# Changing an antibody against ribosomal protein uL29

How does an antibody grip a surface covered in charges? The site on bacterial uL29, a protein of the large ribosomal subunit, is mostly helical and mixes acidic and basic side chains with amides, glycines and a few hydrophobic groups. Each polar group that a binder buries gives up water and needs a suitable partner in return.

The target sequence: MKAEEIRTKTLDELEGQLGDLKKEQFNLRFQKATGQLENVARVRQVRRDIARVKTIAAQKRAEKK

The starting antibody variable domains: VH: QVQLQQSGGGLVQPGGSMKIFCAASGFPLSKYGTDWVRQSPEKGLEWVAEIRPEWAGSETYYAESVKGRFTITRDDSKSRMSLQMNSLRAEDTGIYYCSGRKYFIRYWGQGTTVTVSS VL: DIQLTQTPLSLPVSLGDQASISCRSSQSLLQYDFENWFHWYLQKPGQSPKLLIYKVSKRASGVPDRFSGSGSGTDFTLKISSVEAEDLGVYFCSQDFIGLTFGGGTKLEIK

Backbone model:
């Protein structure tokens, strides 16, 4: 997920997207704990996407004084 | 505007099969997760099946009561989700809703009735 | 698996009464922002469920301010300050984070 694409979203959309990513992170942690995880790269990608969305949301909040 | 238009349904005998459909407009099915939820007087609203968005691997999940009998599929080129229901039982009777979630907001189809009876 | 228990199952009222509906979660929703996924729906006869309150307390678009939601952790409440005829129907709480689960419903009906 590219930072440029994330920046086009509203704060409400970013909060919702963060929620979707956290749900997927929870699902992947469960799959790993039960030995069902097939796509290890997705764990890393989801973690990176969460961090990117959080950073851009913080930047947008700072712009809206 | 988001619309989820359902079709199919009706009367079927126990042990029979049926396929129901959900056509979406204004809601990209591959981008957001979608579900089937059914409603009966005995159990109320009951989640049935989910297909995850493409970025989450399009994985499918089923309620234990339907696992092995029901199959959820998505056809992105037709903007359509479907539920194949096999080995139907009387307890599968109810109103079936397709549902899609865009962030915190869940959208619902109009419902289609499935009646499993002799 | 998160179970949601609604009370009461039936709530007879007169028009203009205050109404209060409770929903209790089998486990706390304070973790992982789970409360952001706690919602209330209204289902009128012959219709699909419609979103009423999302994220515990936020009114969906077009929902009158006589509806309010509150709660935290395991206990959540929907209040209607003055019931109108269009408010009659069945109310459901839901959680949408660990699976999708619903309360058993509360029928708001005229005495």
């Amino acid at each position: 997920m590219k930072a440029e694409e994330i920046r086009t979203k509203t704060l409400d959309e970013l909060e919702g997207q963060l929620g979707d990513l956290k749900k997927e992170q929870f699902n992947l942690r469960f799959q790993k704990a039960t030995g069902q995880l097939e796509n290890v790269a997705r764990v890393r990608q989801v973690r990176r996407d969460i961090a990117r969305v959080k950073t851009i949301a913080a930047q947008k909040r700072a712009e809206k004084k | 505007q988001v619309q989820l238009q359902q079709s199919g349904g009706g009367l079927v005998q126990p042990g029979g099969s049926m396929k129901i459909f959900c056509a979406a407009s204004g809601f990209p099915l591959s981008k957001y997760g979608t579900d089937w939820v059914r409603q009966s007087p005995e159990k109320g609203l009951e989640w049935v099946a989910e297909i995850r968005p493409e970025w989450a691997g399009s994985e499918t999940y089923y309620a234990e009561s339907v696992k092995g009998r029901f199959t959820i599929t998505r056809d992105d080129s037709k903007s359509r989700m479907s539920l194949q229901m096999n080995s139907l039982r009387a307890e599968d009777t109810g109103i079936y809703y397709c549902s899609g979630r865009k962030y915190f907001i869940r959208y619902w189809g109009q419902g289609t009735t499935v009646t499993v009876s002799s | 698996d998160i179970q949601l228990t609604q009370t009461p199952l039936s709530l007879p009222v007169s028009l203009g009464d205050q109404a209060s509906i409770s929903c209790r979660s089998s486990q706390s929703l304070l973790q992982y922002d789970f409360e952001n996924w706690f919602h209330w729906y209204l289902q009128k006869p012959g219709q699909s469920p419609k979103l009423l309150i999302y994220k515990v307390s936020k009114r969906a678009s077009g929902v009158p301010d006589r509806f309010s939601g509150s709660g935290s952790g395991t206990d959540f409440t929907l209040k209607i300050s003055s019931v109108e005829a269009e408010d009659l129907g069945v109310y459901f709480c839901s959680q949408d984070f660990i699976g999708l689960t619903f309360g058993g419903g509360t029928k708001l009906e005229i005495k």

Residues are numbered sequentially along each chain, not by an antibody convention. All structures and outcomes here are computed, and none is measured in a laboratory. Each variant is made from, and compared with, the best design so far.

## Heavy-chain A56H

Changing A to H at heavy-chain position 56 is predicted to be damaging. This CDR-H2 alanine lies against target E24, and its backbone hydrogen-bonds to target R42. The variant cannot be placed reliably on the target, so its contacts are unknown, though the ring may be too bulky here. Alanine stays.

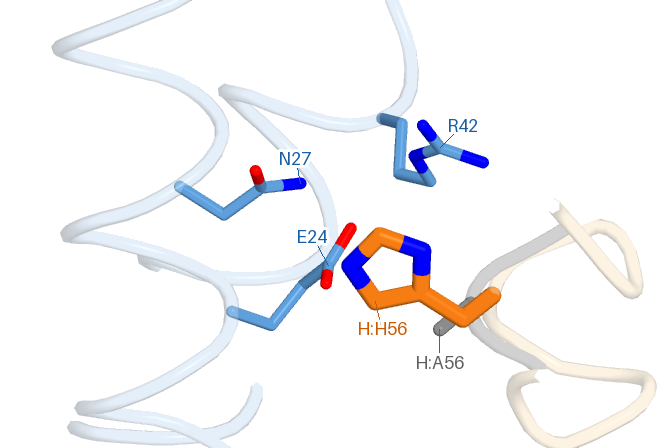
Heavy-chain A56H, laid onto the earlier design's pose near target E24, N27 and R42, with the old side chain gray, the new one orange and target residues blue. The close-ups each come from a single predicted structure, whose polar contacts are dashed; only those that persist from model to model count as bonds in the text.

## Heavy-chain F104Y

The variant with F to Y at heavy-chain position 104 outperforms the starting design in silico. In CDR-H3, phenylalanine rests on target E15 and G16. Tyrosine keeps the G16 contact, and light-chain F34 now meets target F26. Its hydroxyl may suit this polar neighborhood, while the ring still covers the helix where glycine leaves it exposed. The change is carried forward.

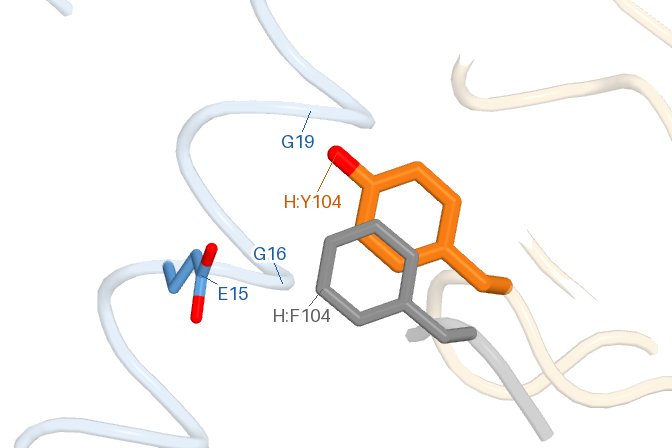
Heavy-chain F104Y with target E15, G16 and G19.

## Heavy-chain I105V

Shortening I to V at heavy-chain position 105 is predicted to be tolerated, with little effect either way. Neither residue makes lasting contact with the target, which probably explains the indifference, although heavy-chain Y61 loses a hydrogen bond to target N27. Isoleucine is retained.

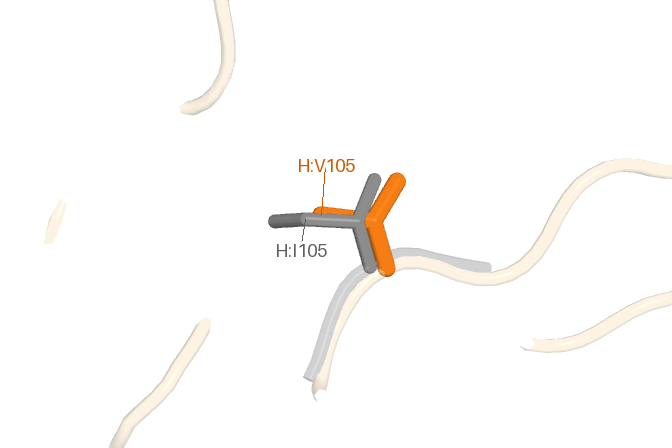
Heavy-chain I105V, with no target residue close enough to be drawn.

## Heavy-chain E59F

Changing E to F at heavy-chain position 59 is predicted to stabilize the complex. The glutamate pairs with target R42 in the starting design, but by now only grazes target Q31, so there is little to give up. Phenylalanine settles against target N39 in a loop.

Elsewhere, heavy-chain W55 trades target D20 and E24 for M1, light-chain F97 gains a backbone hydrogen bond to target N27, and heavy-chain R52 is no longer near the like charge of target K23. The benefit may come from this wider rearrangement as well as from the ring. This becomes the best design so far.

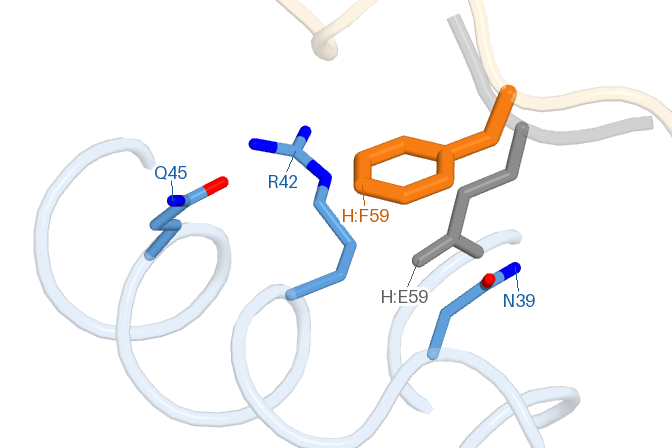
Heavy-chain E59F with target N39, R42 and Q45, the old binder laid onto the new pose.

## Heavy-chain Y103H

With Y to H at heavy-chain position 103, the predicted effect is negative. Tyrosine lies along target E13, G16 and Q17 and hydrogen-bonds to target K9. Histidine still touches G16 and Q17 and forms hydrogen bonds to target D20 and the G16 backbone, but lets go of K9 and E13.

Heavy-chain Y104 also loses a hydrogen bond it has acquired with target E15, and heavy-chain W55 leaves target M1 and L21. New hydrogen bonds apparently do not make up for the shorter reach, and tyrosine stays.

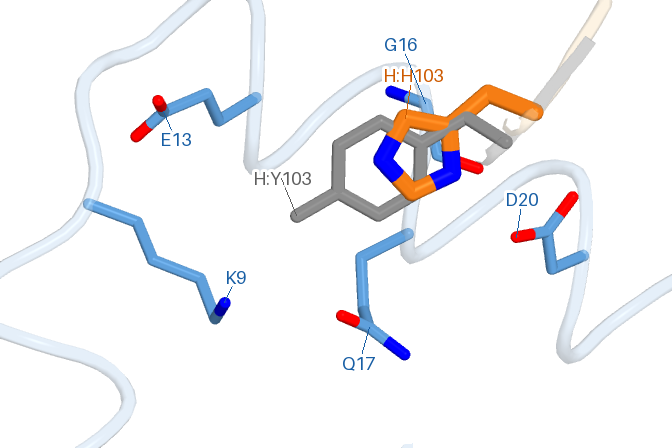
Heavy-chain Y103H with target K9, E13, G16, Q17 and D20.

## Light-chain K55Y

Changing K to Y at light-chain position 55 is predicted to be severely damaging. This CDR-L2 lysine forms a salt bridge with target E15, which neutral tyrosine cannot reproduce. No dependable model of the new complex emerges, so the lost charge pair is only a plausible cause, as is the added bulk. Lysine is kept.

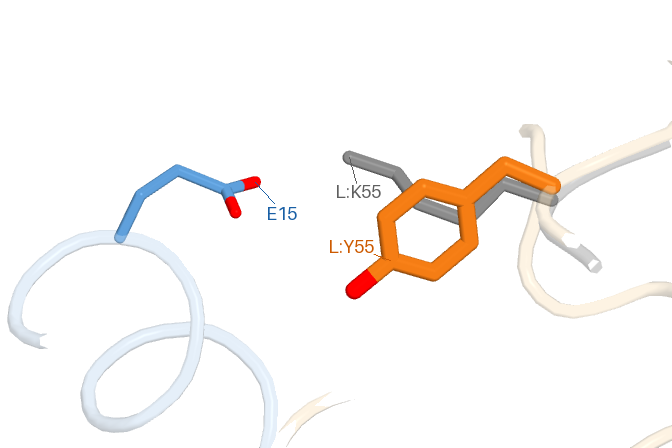
Light-chain K55Y near target E15, with the variant laid onto the earlier design's pose.

## Light-chain W37F and I98V

The variant combining W to F at light-chain position 37 with I to V at light-chain position 98 underperforms in silico. The framework tryptophan covers target G19, D20 and K23, whereas phenylalanine reaches only G19. Valine preserves isoleucine's contact with target F26.

Heavy-chain F59 also leaves target N39, and the hydrogen bonds from heavy-chain Y104 to target E15 and from light-chain F97 to target N27 disappear. The smaller ring is a reasonable suspect, but the effects of the two changes cannot be separated. Neither is adopted.

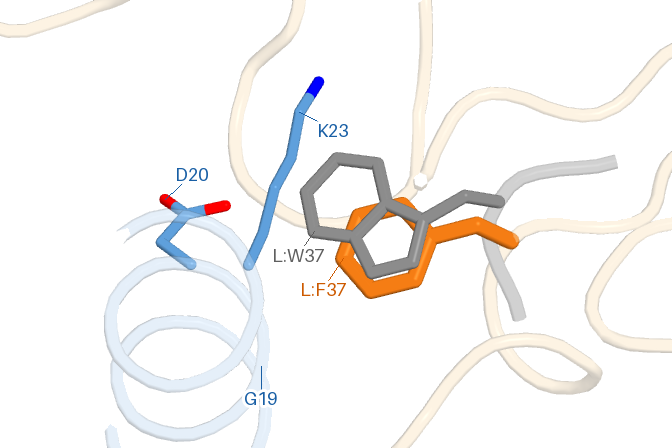
Light-chain W37F with target G19, D20 and K23.

## Heavy-chain Y103N

Changing Y to N at heavy-chain position 103 is predicted to destabilize the complex greatly. Of tyrosine's partners, target K9, E13, G16 and Q17, asparagine retains only G16. Neighboring heavy-chain Y104 loses target E15 and G16, and new heavy-chain contacts with target E24 and R42 do not compensate.

Read alongside histidine, this suggests that the position needs a long aromatic side chain, with the penalty growing as it shrinks. Tyrosine remains.

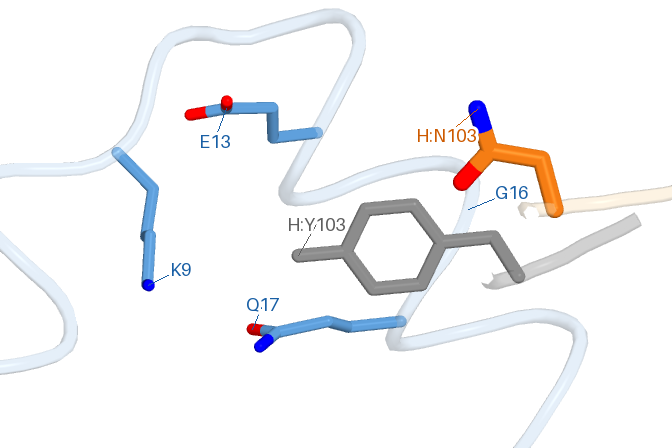
Heavy-chain Y103N with target K9, E13, G16 and Q17.

## Heavy-chain W55Y

Changing W to Y at heavy-chain position 55 is predicted to be advantageous. Tryptophan sits against target M1, Q17 and L21. Tyrosine gives up L21 but keeps M1, hydrogen-bonds to Q17, and engages target R42 through both packing and a backbone hydrogen bond. Heavy-chain A56 now touches R42 too, and heavy-chain F59 reaches target E38.

A narrower ring with a polar tip seems to suit this mixed patch and may let CDR-H2 sit closer. The change is carried forward.

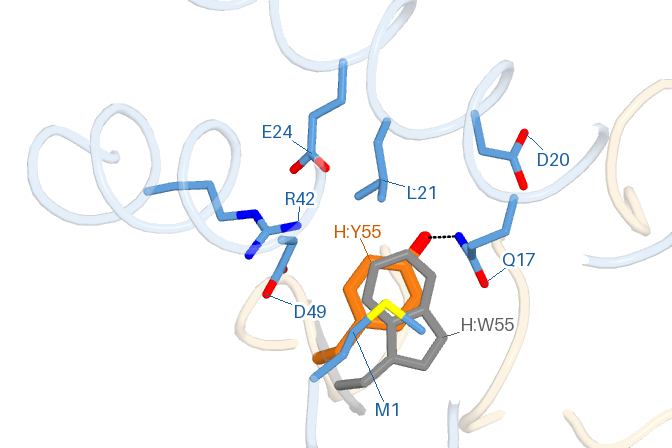
Heavy-chain W55Y with target residues including M1, Q17, L21 and R42.

## Heavy-chain Y55Q

The variant with Y to Q at heavy-chain position 55 underperforms in silico. Glutamine keeps the backbone hydrogen bond to target R42 but loses the packing against target M1 and R42 and the bond to target Q17. Heavy-chain K31 also comes near the like charge of target K9.

Hydrogen bonds appear from heavy-chain A56 to target N39 and heavy-chain Y61 to target Q31, yet they seem a poor exchange for the ring. Tyrosine stays.

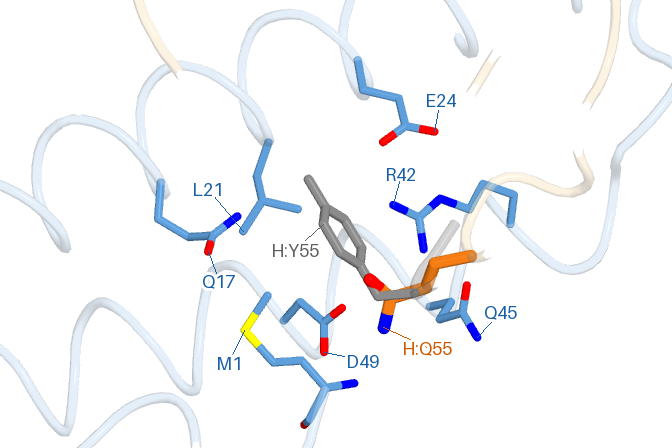
Heavy-chain Y55Q with target residues including M1, Q17 and R42.

## Heavy-chain A56E

For A to E at heavy-chain position 56, the predicted effect is negative. Alanine nestles against target R42. Glutamate gains a backbone hydrogen bond to target N39 but presses against target E24, a like charge, and heavy-chain R52 loses its salt bridge with E24.

Repulsion probably contributes, but since histidine also fares poorly here, the shared problem may be size. The change is dropped.

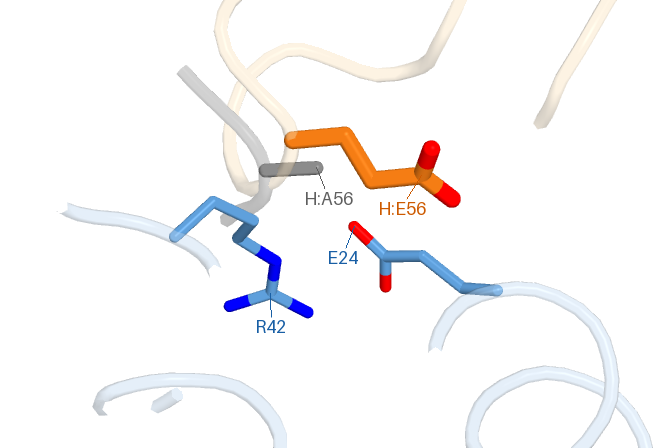
Heavy-chain A56E with target E24 and R42.

## Heavy-chain G33S and light-chain F97W

Together, G to S at heavy-chain position 33 and F to W at light-chain position 97 are predicted to stabilize the complex. Neither residue at heavy-chain 33 touches the target consistently. In CDR-L3, tryptophan keeps phenylalanine's contacts with target K23 and F26 and its backbone hydrogen bond to target N27, and extends to target K22. Elsewhere, heavy-chain K31 pairs with target E5, while heavy-chain R52 and R101 rest against target E24 and K23, respectively.

A broad ring can cover the hydrocarbon stems of lysines, but serine could be helping by shaping CDR-H1, so the credit stays with the pair. Both are carried forward.

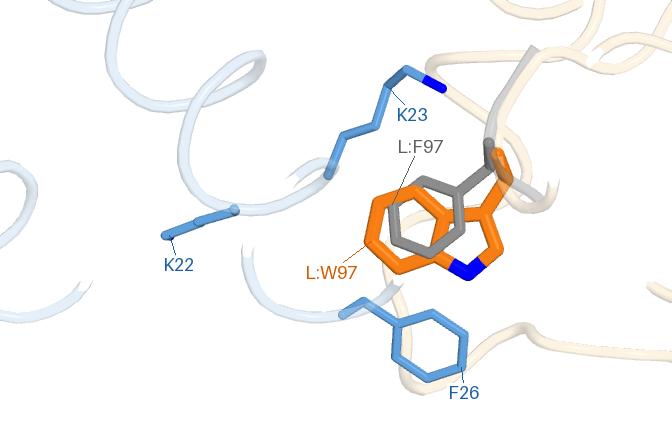
Light-chain F97W with target K22, K23 and F26.

## Light-chain D33E

Changing D to E at light-chain position 33 is predicted to be roughly neutral. Aspartate only brushes target K22 in the best design so far, and the longer glutamate forms a salt bridge with it. Meanwhile, heavy-chain K31 loses its bridge to target E5. The two may cancel, or both may be worth little in competition with water. Aspartate is retained.

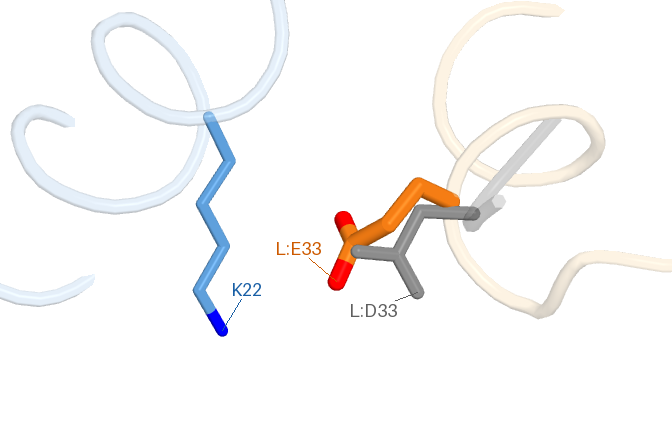
Light-chain D33E with target K22.

## Heavy-chain R101Q

Changing R to Q at heavy-chain position 101 is predicted to be tolerated, without a clear gain. Arginine forms a salt bridge with target D20 but also lies against the positively charged target K23. Glutamine merely skims K23. Removing an attraction and a repulsion together may leave the balance unchanged. Arginine stays.

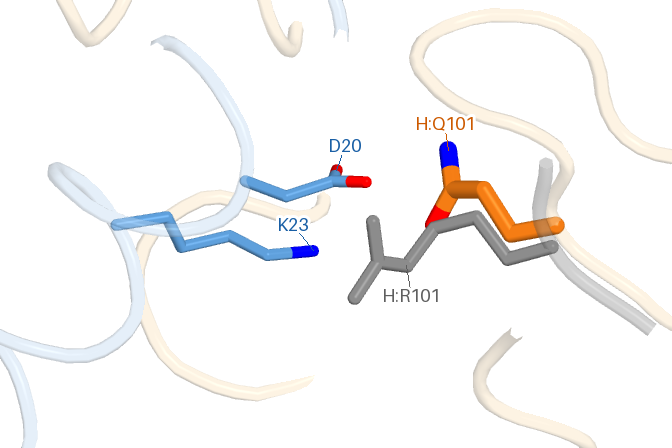
Heavy-chain R101Q with target D20 and K23.

## Heavy-chain Y55R

Changing Y to R at heavy-chain position 55 is predicted to be damaging. Arginine keeps the target M1 contact and the backbone hydrogen bond to target R42, but loses the Q17 bond and the packing against R42. It forms a salt bridge with target E5 while heavy-chain K31 loses its own, so E5 merely switches partners. As with glutamine, a flexible polar side chain seems unable to replace the ring, and tyrosine is kept.

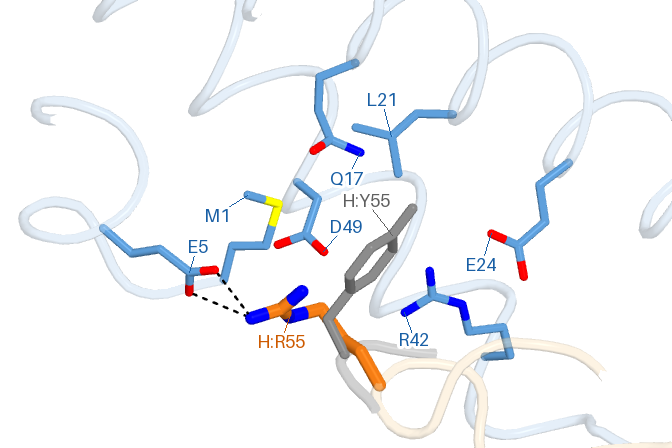
Heavy-chain Y55R with target residues including M1, E5, Q17 and R42.

## Light-chain I98S

With I to S at light-chain position 98, the predicted effect is negligible. Isoleucine's contact with target F26 gives way to a hydrogen bond from serine to target N27. Heavy-chain R52 and R101 lose their packing against target E24 and K23. The position appears to accept either kind of interaction, perhaps because light-chain W97 also covers F26. Isoleucine remains.

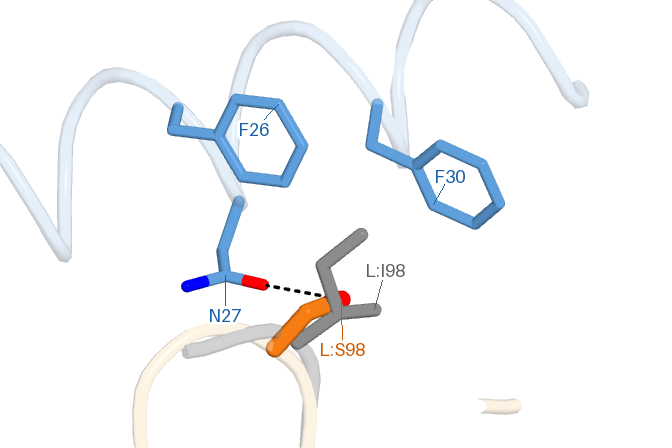
Light-chain I98S with target F26, N27 and F30.

## The final design

The best design overall carries heavy-chain G33S, W55Y, E59F and F104Y, together with light-chain F97W. It far outperforms the starting design in silico, and its interface is predicted with confidence.

Its sequences: VH: QVQLQQSGGGLVQPGGSMKIFCAASGFPLSKYSTDWVRQSPEKGLEWVAEIRPEYAGSFTYYAESVKGRFTITRDDSKSRMSLQMNSLRAEDTGIYYCSGRKYYIRYWGQGTTVTVSS VL: DIQLTQTPLSLPVSLGDQASISCRSSQSLLQYDFENWFHWYLQKPGQSPKLLIYKVSKRASGVPDRFSGSGSGTDFTLKISSVEAEDLGVYFCSQDWIGLTFGGGTKLEIK

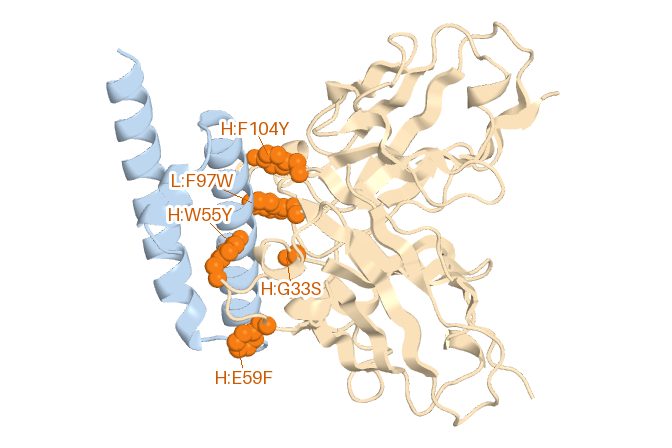
The whole final complex, with the target pale blue, the binder pale orange and side chains that differ from the start as orange spheres.

## What this target wants from a binder

Despite the site's many charges, the predictions favor aromatic side chains at key positions. On the heavy chain, Y103 spans target K9, E13, G16 and Q17, Y104 bonds to target E15, and Y55 links target M1, Q17 and R42. Each combines a ring with a hydroxyl. Heavy-chain F59 covers target E38 and N39, and small A56 fits beside target R42.

On the light chain, the favored design has W37 over target D20 and K23 and W97 over target K22, K23 and F26, though both tryptophans are tested only in paired changes. The predictions also favor keeping light-chain K55, even though its bridge to target E15 is not among the final contacts. Salt bridges from heavy-chain R52 to target E24 and light-chain D96 to target K23 persist but are not tested directly.

Heavy-chain 101 and 105 and light-chain 33 and 98 tolerate the changes tried. The predictions argue against shrinking heavy-chain 103, replacing the ring at heavy-chain 55 with a flexible polar side chain, or putting bulk or negative charge at heavy-chain 56. A new hydrogen bond or salt bridge should always be weighed against the contacts it displaces.